Scientist: The target is a metal-dependent hydrolase from the Patescibacteria group: MLAATHAVVGAMIAASVSRPELGYMAAVVSHPVLDFFPHWDLHTRYSQRTKMAILSTSLTDAAIGMGIGWWLFGSQVETTTLFITMFLAQIFDWFEAPFHLFDWHFAPFINIKRLQSWWHTKLGLPWGLVPQMAIFALAIYFAQVN

The starting antibody Fv, numbered sequentially along each chain, is: VH: QVQLQESGPGLVKPSETLSLTCTVSGFSVGFYKLHWVRQAPGKGLEWLGVIVFLGVAFYNTPFTSRLTISVDTSKNQFSLKLSSVTAADTAVYYCARTQMRALDHWGQGTLVTVSS VL: EIVLTQSPDFQSVTPKEKVTITCRASQSVRYRLHWYQQKPDQSPKLLIKHASTLLSGIPSRFSGSGSGTDFTLTINSLEAEDAATYYCQQSYNYPWTFGQGTKLEIK

Modelled complex:
Amino acid sequence: MLAATHAVVGAMIAASVSRPELGYMAAVVSHPVLDFFPHWDLHTRYSQRTKMAILSTSLTDAAIGMGIGWWLFGSQVETTTLFITMFLAQIFDWFEAPFHLFDWHFAPFINIKRLQSWWHTKLGLPWGLVPQMAIFALAIYFAQVN
Amino acid sequence: QVQLQESGPGLVKPSETLSLTCTVSGFSVGFYKLHWVRQAPGKGLEWLGVIVFLGVAFYNTPFTSRLTISVDTSKNQFSLKLSSVTAADTAVYYCARTQMRALDHWGQGTLVTVSS
Amino acid sequence: EIVLTQSPDFQSVTPKEKVTITCRASQSVRYRLHWYQQKPDQSPKLLIKHASTLLSGIPSRFSGSGSGTDFTLTINSLEAEDAATYYCQQSYNYPWTFGQGTKLEIK
């Protein structure tokens, strides 16, 4: 899924747990779980795009997600805990970045890329956004009632 | 540097609408849940309601028919309107914000007297 | 609606003594209970959040404990400036509710 979607799920996890360390573990596990569902993300057509386009869109995606998570849950969770949990929800995307941007095709980066490719399920637009829109709608609702 | 300040008329006639504005500084109203709490003279604190993201409000049960809480993000303000007031609505009215589900900053309070 | 019952309603206390105020909830609020101090003609001030977390700038003589339905605010060595009314408040469910208050006076 988009790095933004992972960040928002991480923020929901941070707001849901009483102990930060449980949130950190749940955030890391949430990444492969969400990526098993059919979805669209920015990894689509990476081979057809320049490294500058990959860098700019990936950073924008991650930043938007962290911004949305902070907007919705920043008043509910201590700031450091919130950002750590959101980052951990995105952690496999960050480990994959050197593989694409610097052509680091050696261990551990090639291993992470293979692992991520194994668990991803992809859809084209527009249907690939449906599960992510549902997650954002749930996050907005949960932020208001929590 | 976080500050909240209540403003509005100190005297309201029975059956009219009590209207108050809370002006905030040091944070954006769009990022916090914002509350109204009142205190009748010599009495305890009474929670009135909260406004949350996108302007959704939740009200205490006795006030659901008379109370409206709204937000103006362009002015960094939120407001309270309480219709059909009686002498029982005479109180000090506080605005407050939530941080981590606690009311961490409060306004100074403004006394509103309902009298003929 | 969750009712919070404080005990005692009023207490007159000699300086330097230990003060204990209790708050009982009509149902579990887990750790979502907070303590406020209100001095005469002032706004309430948050002292303790989530049952036991002392806010920055609050003297260490204040402490809180409890979870679920039974909560305690403790002042280990009362100072003259601690004369105030103390409220517990739950944020577990809407509507949020306050206890009736406990007024402390200095003998």

Colleague: Every structure and change in binding here is predicted rather than measured.

Scientist: Is VL p.Tyr94Gln an upgrade over the starting sequence for binding?

Colleague: No, it's a predicted downgrade. VL Tyr94, in CDR-L3, only grazes target Gln144 and Val145, and with glutamine there is no reliable pose to inspect. The aromatic ring may help seat this edge of the interface, but such light contacts don't establish a cause. Tyrosine stays.

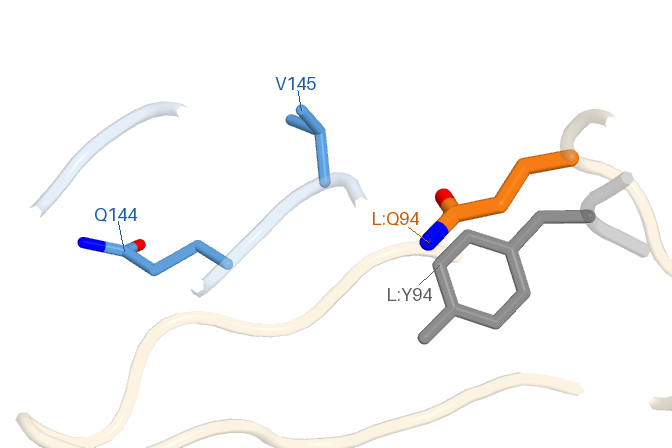
VL p.Tyr94Gln is shown with the old side chain gray, the new one orange, and target Gln144 and Val145 blue. These views use one predicted model apiece and draw its polar contacts as dashes; the text counts only contacts that most of the models share.

Scientist: If VH p.Lys33Pro goes in, is the complex more or less stable?

Colleague: About equally stable, as modelled. VH Lys33, in CDR-H1, hydrogen-bonds to the backbone of target Ala143, Gln144 and Asn146 and rests against Gln144. Proline gives that up and just brushes target Ser75. Meanwhile, VL Arg32 gains a hydrogen bond to target Asn146, which may offset some of the loss. The swap isn't kept.

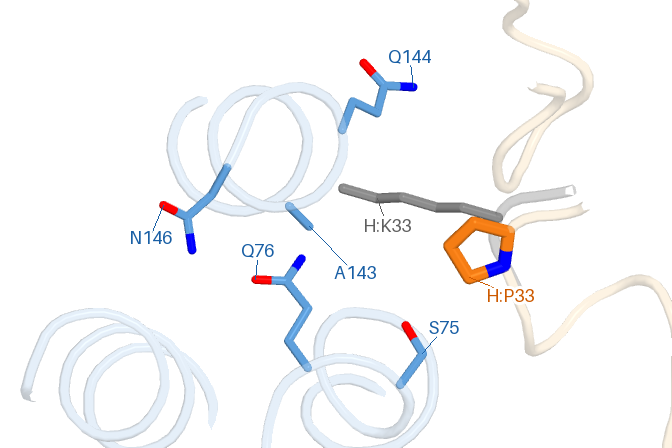
VH p.Lys33Pro is shown with target Ser75, Ala143, Gln144 and Asn146.

Scientist: Should VH p.Phe53Tyr be considered a downgrade?

Colleague: No, it's a predicted upgrade. VH Phe53, in CDR-H2, lies against target Leu72, Ala143 and Gln144. Tyrosine preserves that packing and adds hydrogen bonds to target Ser75 and the backbone of Leu72, while its own backbone bonds to target Gln144. The added hydroxyl probably satisfies polar groups beside a spot that already suits a ring. This design becomes the parent sequence.

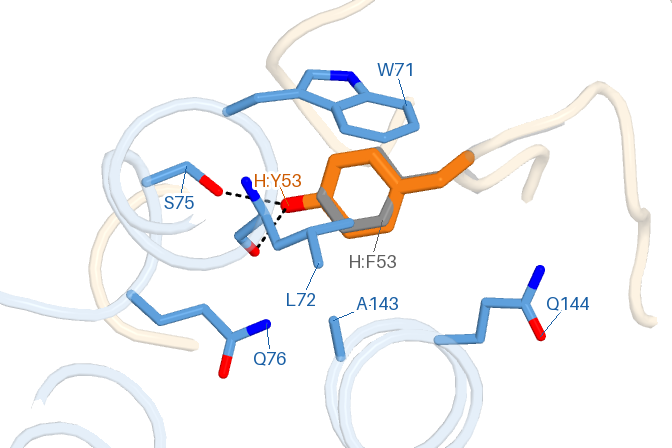
VH p.Phe53Tyr is shown with target Leu72, Ser75, Ala143 and Gln144.

Scientist: Does VH p.Met100Tyr improve recognition of the target?

Colleague: Yes, predicted recognition improves. VH Met100, in CDR-H3, shares a backbone-to-backbone hydrogen bond with target Ser75 and touches Gln76 and Val77. Tyrosine keeps the bond and spreads across the whole target stretch from Ser75 to Glu78. Elsewhere, VL Tyr94 gains a hydrogen bond to the backbone of target Gln144, and VH Gln99 loses contact with target Ser75. The broader coverage or the adjustments around it could contribute. The swap joins the parent sequence.

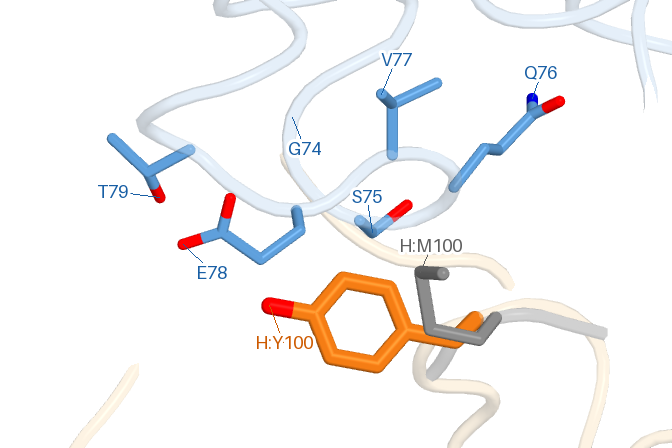
VH p.Met100Tyr is shown with target Ser75, Gln76, Val77 and Glu78.

Scientist: Can you tell me whether VH p.Arg101His improves or worsens binding?

Colleague: It improves predicted binding. In the parent sequence, VH Arg101 reaches from CDR-H3 to hydrogen-bond with the backbone of target Ala15. Histidine instead settles against target Gln76 and Asn146, and VL Arg32 gains packing against that same asparagine. A compact ring seems to fit here better than a long, flexible, charged side chain. This swap is carried forward too.

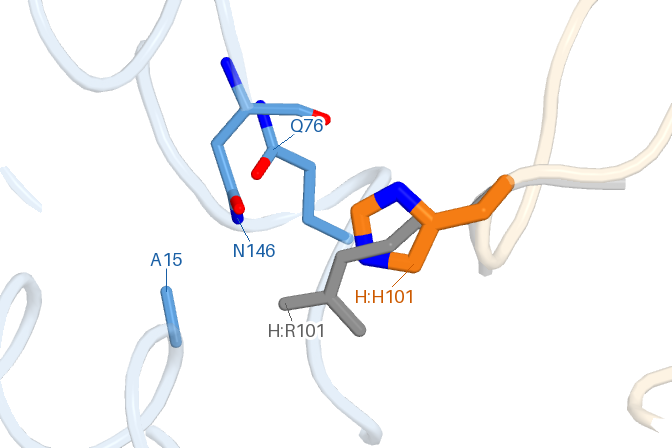
VH p.Arg101His is shown with target Ala15, Gln76 and Asn146.

Scientist: Is VH p.Lys33Arg an upgrade over that parent sequence?

Colleague: No, it's computed to be a sideways move. Arginine retains lysine's hydrogen bonds to the backbone of target Gln144 and Asn146, but loses the bond to Ala143 and the packing against Gln144. VH Phe58 picks up contact with target Val145. One positively charged donor apparently stands in for the other, and lysine stays.

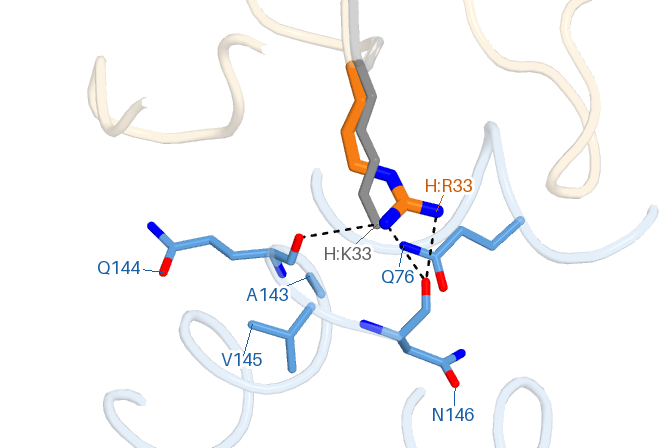
VH p.Lys33Arg is shown with target Ala143, Gln144, Val145 and Asn146.

Scientist: With VH p.Lys33Asn, would the complex be more or less stable?

Colleague: Much less stable, by prediction. Asparagine yields no trustworthy pose to compare with lysine's bonds to the backbone of target Ala143, Gln144 and Asn146. It is shorter and uncharged, but proline also lacks lysine's reach and charge and is tolerated. Lost bonds alone therefore can't explain the drop. The parent sequence keeps lysine.

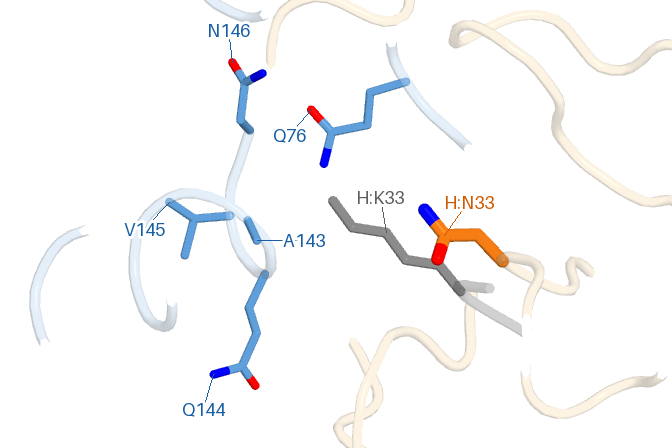
VH p.Lys33Asn is shown with target Ala143, Gln144 and Asn146.

Scientist: Should we count VH p.Tyr53Asn as a downgrade?

Colleague: Yes, a predicted downgrade. Asparagine keeps the contact tyrosine now makes with target Trp71, and its backbone still bonds to target Gln144. However, it loses the packing against target Leu72, Ala143 and Gln144, along with the hydrogen bonds to Leu72 and Ser75. VH Val56 also parts from target Gln144. Asparagine is probably too small to bridge these two target helices as the ring does. Tyrosine stays.

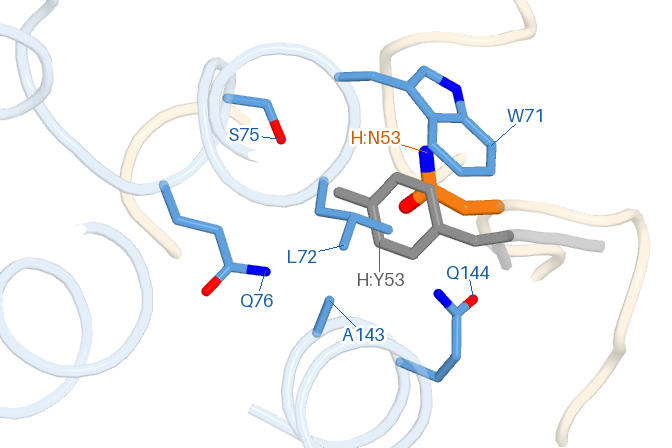
VH p.Tyr53Asn is shown with target Trp71, Leu72, Ser75, Ala143 and Gln144.

Scientist: Does VH p.Tyr32Phe give better recognition of the target?

Colleague: No, modelled recognition is essentially unaffected. Either ring at this CDR-H1 position leans on target Ser75. The hydroxyl makes no hydrogen bond to the target, unlike that of VH Tyr53, which may be why it is dispensable. The parent sequence is unchanged.

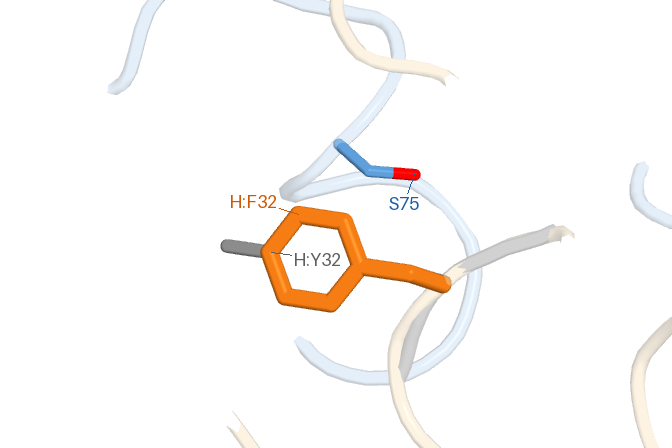
VH p.Tyr32Phe is shown with target Ser75.

Scientist: Does VH p.Tyr100Glu improve or worsen binding?

Colleague: Neither; the prediction looks neutral. Glutamate loses tyrosine's packing along target Ser75 to Glu78 but keeps the backbone-to-backbone bond with Ser75. That cautions against crediting tyrosine's advantage over methionine to coverage alone, and the contacts don't explain why glutamate does as well. Tyrosine remains in place.

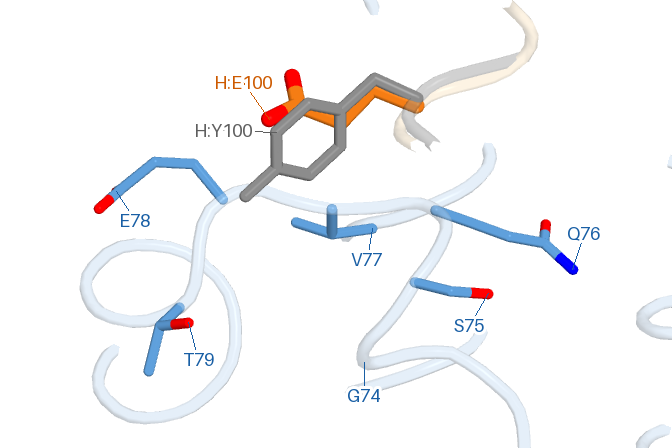
VH p.Tyr100Glu is shown with target Ser75, Gln76, Val77 and Glu78.

Scientist: Is VH p.Tyr53Thr an upgrade for binding?

Colleague: No, it's expected to be a downgrade. Threonine hydrogen-bonds to target Gln144 through both backbone and side chain, but the ring's packing and the bonds to target Leu72 and Ser75 disappear. Its neighbours change too: VH Gly30 and VH Leu54 lose their contacts with target Trp71, and VH Val56 loses target Gln144. VH Phe31 gains contacts with target Gly74 and Ser75, apparently without making up the difference. As with asparagine, a small polar residue seems a poor substitute for the ring, so tyrosine stays.

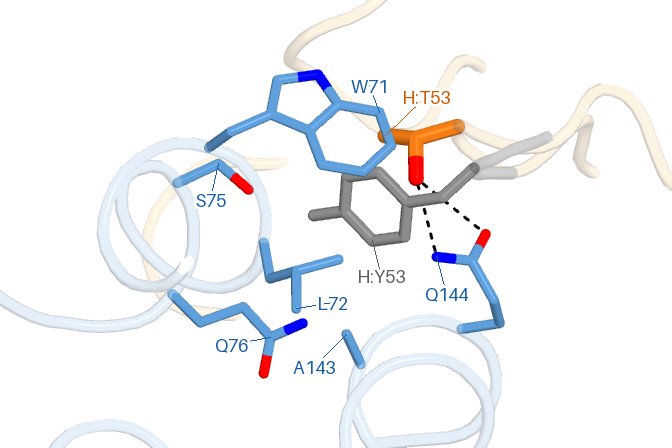
VH p.Tyr53Thr is shown with target Trp71, Leu72, Ser75 and Gln144.

Scientist: If VH p.Tyr100Pro goes in, is the complex more or less stable?

Colleague: Far less stable in the prediction. Proline touches only target Gln76 and loses the backbone bond to Ser75. VH Phe31 gains a bond to that serine, but packing is lost between VH Leu54 and target Ile140, VH His101 and target Gln76, and VL Arg32 and target Asn146. Proline has no backbone NH and restricts loop shape. Since methionine, tyrosine and glutamate all keep the backbone bond, disrupting that pairing is a likely cause. The swap is dropped.

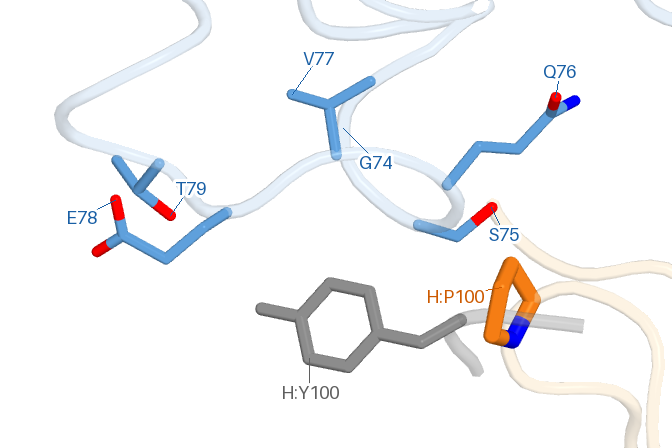
VH p.Tyr100Pro is shown with target Ser75, Gln76, Val77 and Glu78.

Scientist: Would you consider VH p.Phe31Leu a downgrade?

Colleague: No, it's modelled as essentially a lateral move. Both side chains sit against target Trp70 and Trp71 from CDR-H1. Those tryptophans appear to accept a hydrophobic partner whether or not it is aromatic. The parent sequence retains phenylalanine.

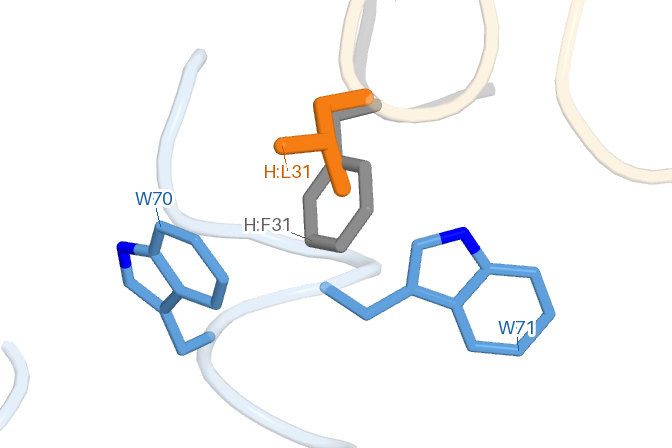
VH p.Phe31Leu is shown with target Trp70 and Trp71.

Scientist: Does VH p.Leu54Met improve recognition?

Colleague: No, predicted recognition is about the same. VH Leu54, in CDR-H2, contacts target Trp71 and Ile140, whereas methionine contacts only Trp71. Hydrophobic cover for the tryptophan may be enough at this position. Leucine stays.

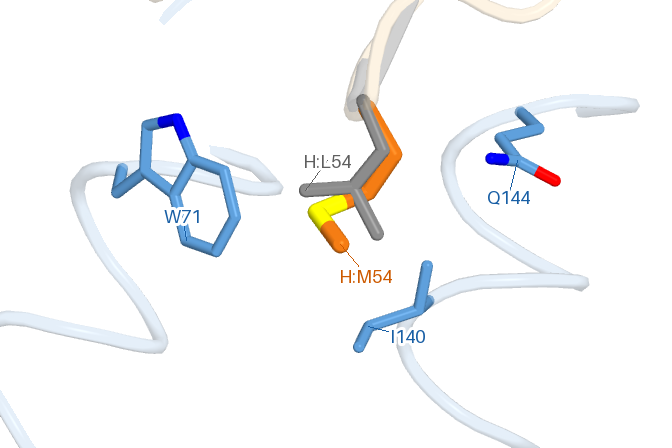
VH p.Leu54Met is shown with target Trp71, Ile140 and Gln144.

Scientist: Can you tell me whether VH p.Ala57Pro helps or hurts binding?

Colleague: Neither; it's computed to be neutral. Neither residue makes a lasting target contact from this CDR-H2 position, although VH Tyr53 loses its contact with target Trp71. Proline is probably easier to accommodate here than at VH position 100, where the backbone itself engages the target. Alanine is retained.

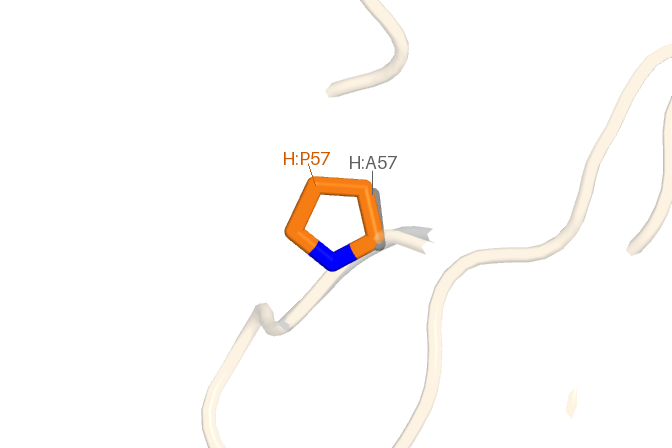
VH p.Ala57Pro is shown with no target residue close enough to draw.

Scientist: Is VL p.Arg32Lys an upgrade over the parent sequence?

Colleague: No, it's a predicted downgrade. VL Arg32, in CDR-L1, both hydrogen-bonds to target Asn146 and lies against it. Lysine preserves the charge and a hydrogen bond but loses the packing. Arginine's flat guanidinium group probably offers a surface that lysine's small amino group can't match. Arginine stays.

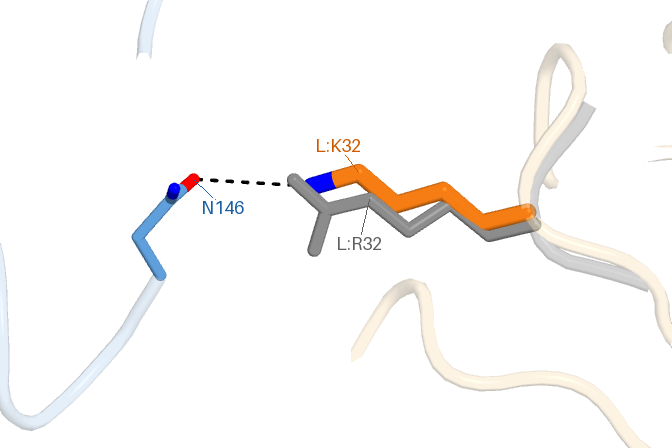
VL p.Arg32Lys is shown with target Asn146.

Scientist: Which design is best overall?

Colleague: It's VH p.Phe53Tyr + p.Met100Tyr + p.Arg101His, with VL unchanged. Its predicted binding is far better than that of the starting sequence, though confidence in the modelled interface is only moderate.

Its sequence is: VH: QVQLQESGPGLVKPSETLSLTCTVSGFSVGFYKLHWVRQAPGKGLEWLGVIVYLGVAFYNTPFTSRLTISVDTSKNQFSLKLSSVTAADTAVYYCARTQYHALDHWGQGTLVTVSS VL: EIVLTQSPDFQSVTPKEKVTITCRASQSVRYRLHWYQQKPDQSPKLLIKHASTLLSGIPSRFSGSGSGTDFTLTINSLEAEDAATYYCQQSYNYPWTFGQGTKLEIK

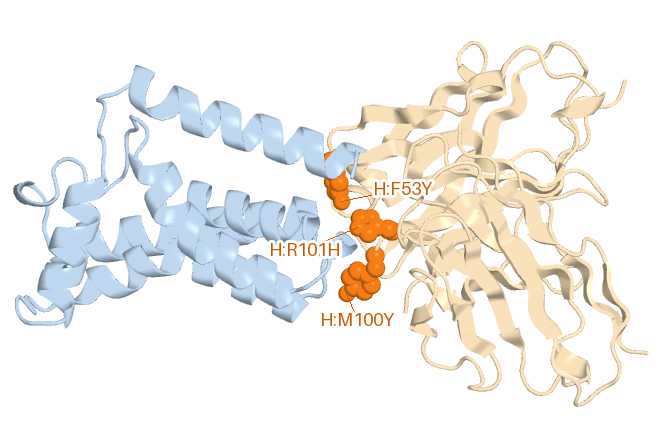
The whole final complex is shown with the target pale blue, the binder pale orange, and the side chains that differ from the start as orange spheres.

Scientist: What does this target want from a binder?

Colleague: The predictions favor a binder that bridges two target stretches, Trp70 to Glu78 and Ile140 to Asn146. Tyrosine at VH position 53 does so with a ring that contacts both and a hydroxyl that adds hydrogen bonds. Histidine at VH position 101 also touches both and is preferred to arginine. VH position 100 appears to need a backbone that can pair with target Ser75, with tyrosine or glutamate as the side chain.

Around these, the predictions favor VL Arg32 against target Asn146 and VL Tyr94 beside target Gln144 and Val145. There is more latitude near the target's tryptophans, where VH position 31 accepts phenylalanine or leucine and VH position 54 accepts leucine or methionine. VH position 32 takes tyrosine or phenylalanine, and VH Lys33, despite its bonds to the target backbone, can give way to arginine or proline.

They argue most strongly against proline at VH position 100 and asparagine at VH position 33. They also disfavor small polar residues at VH position 53, glutamine at VL position 94 and lysine at VL position 32.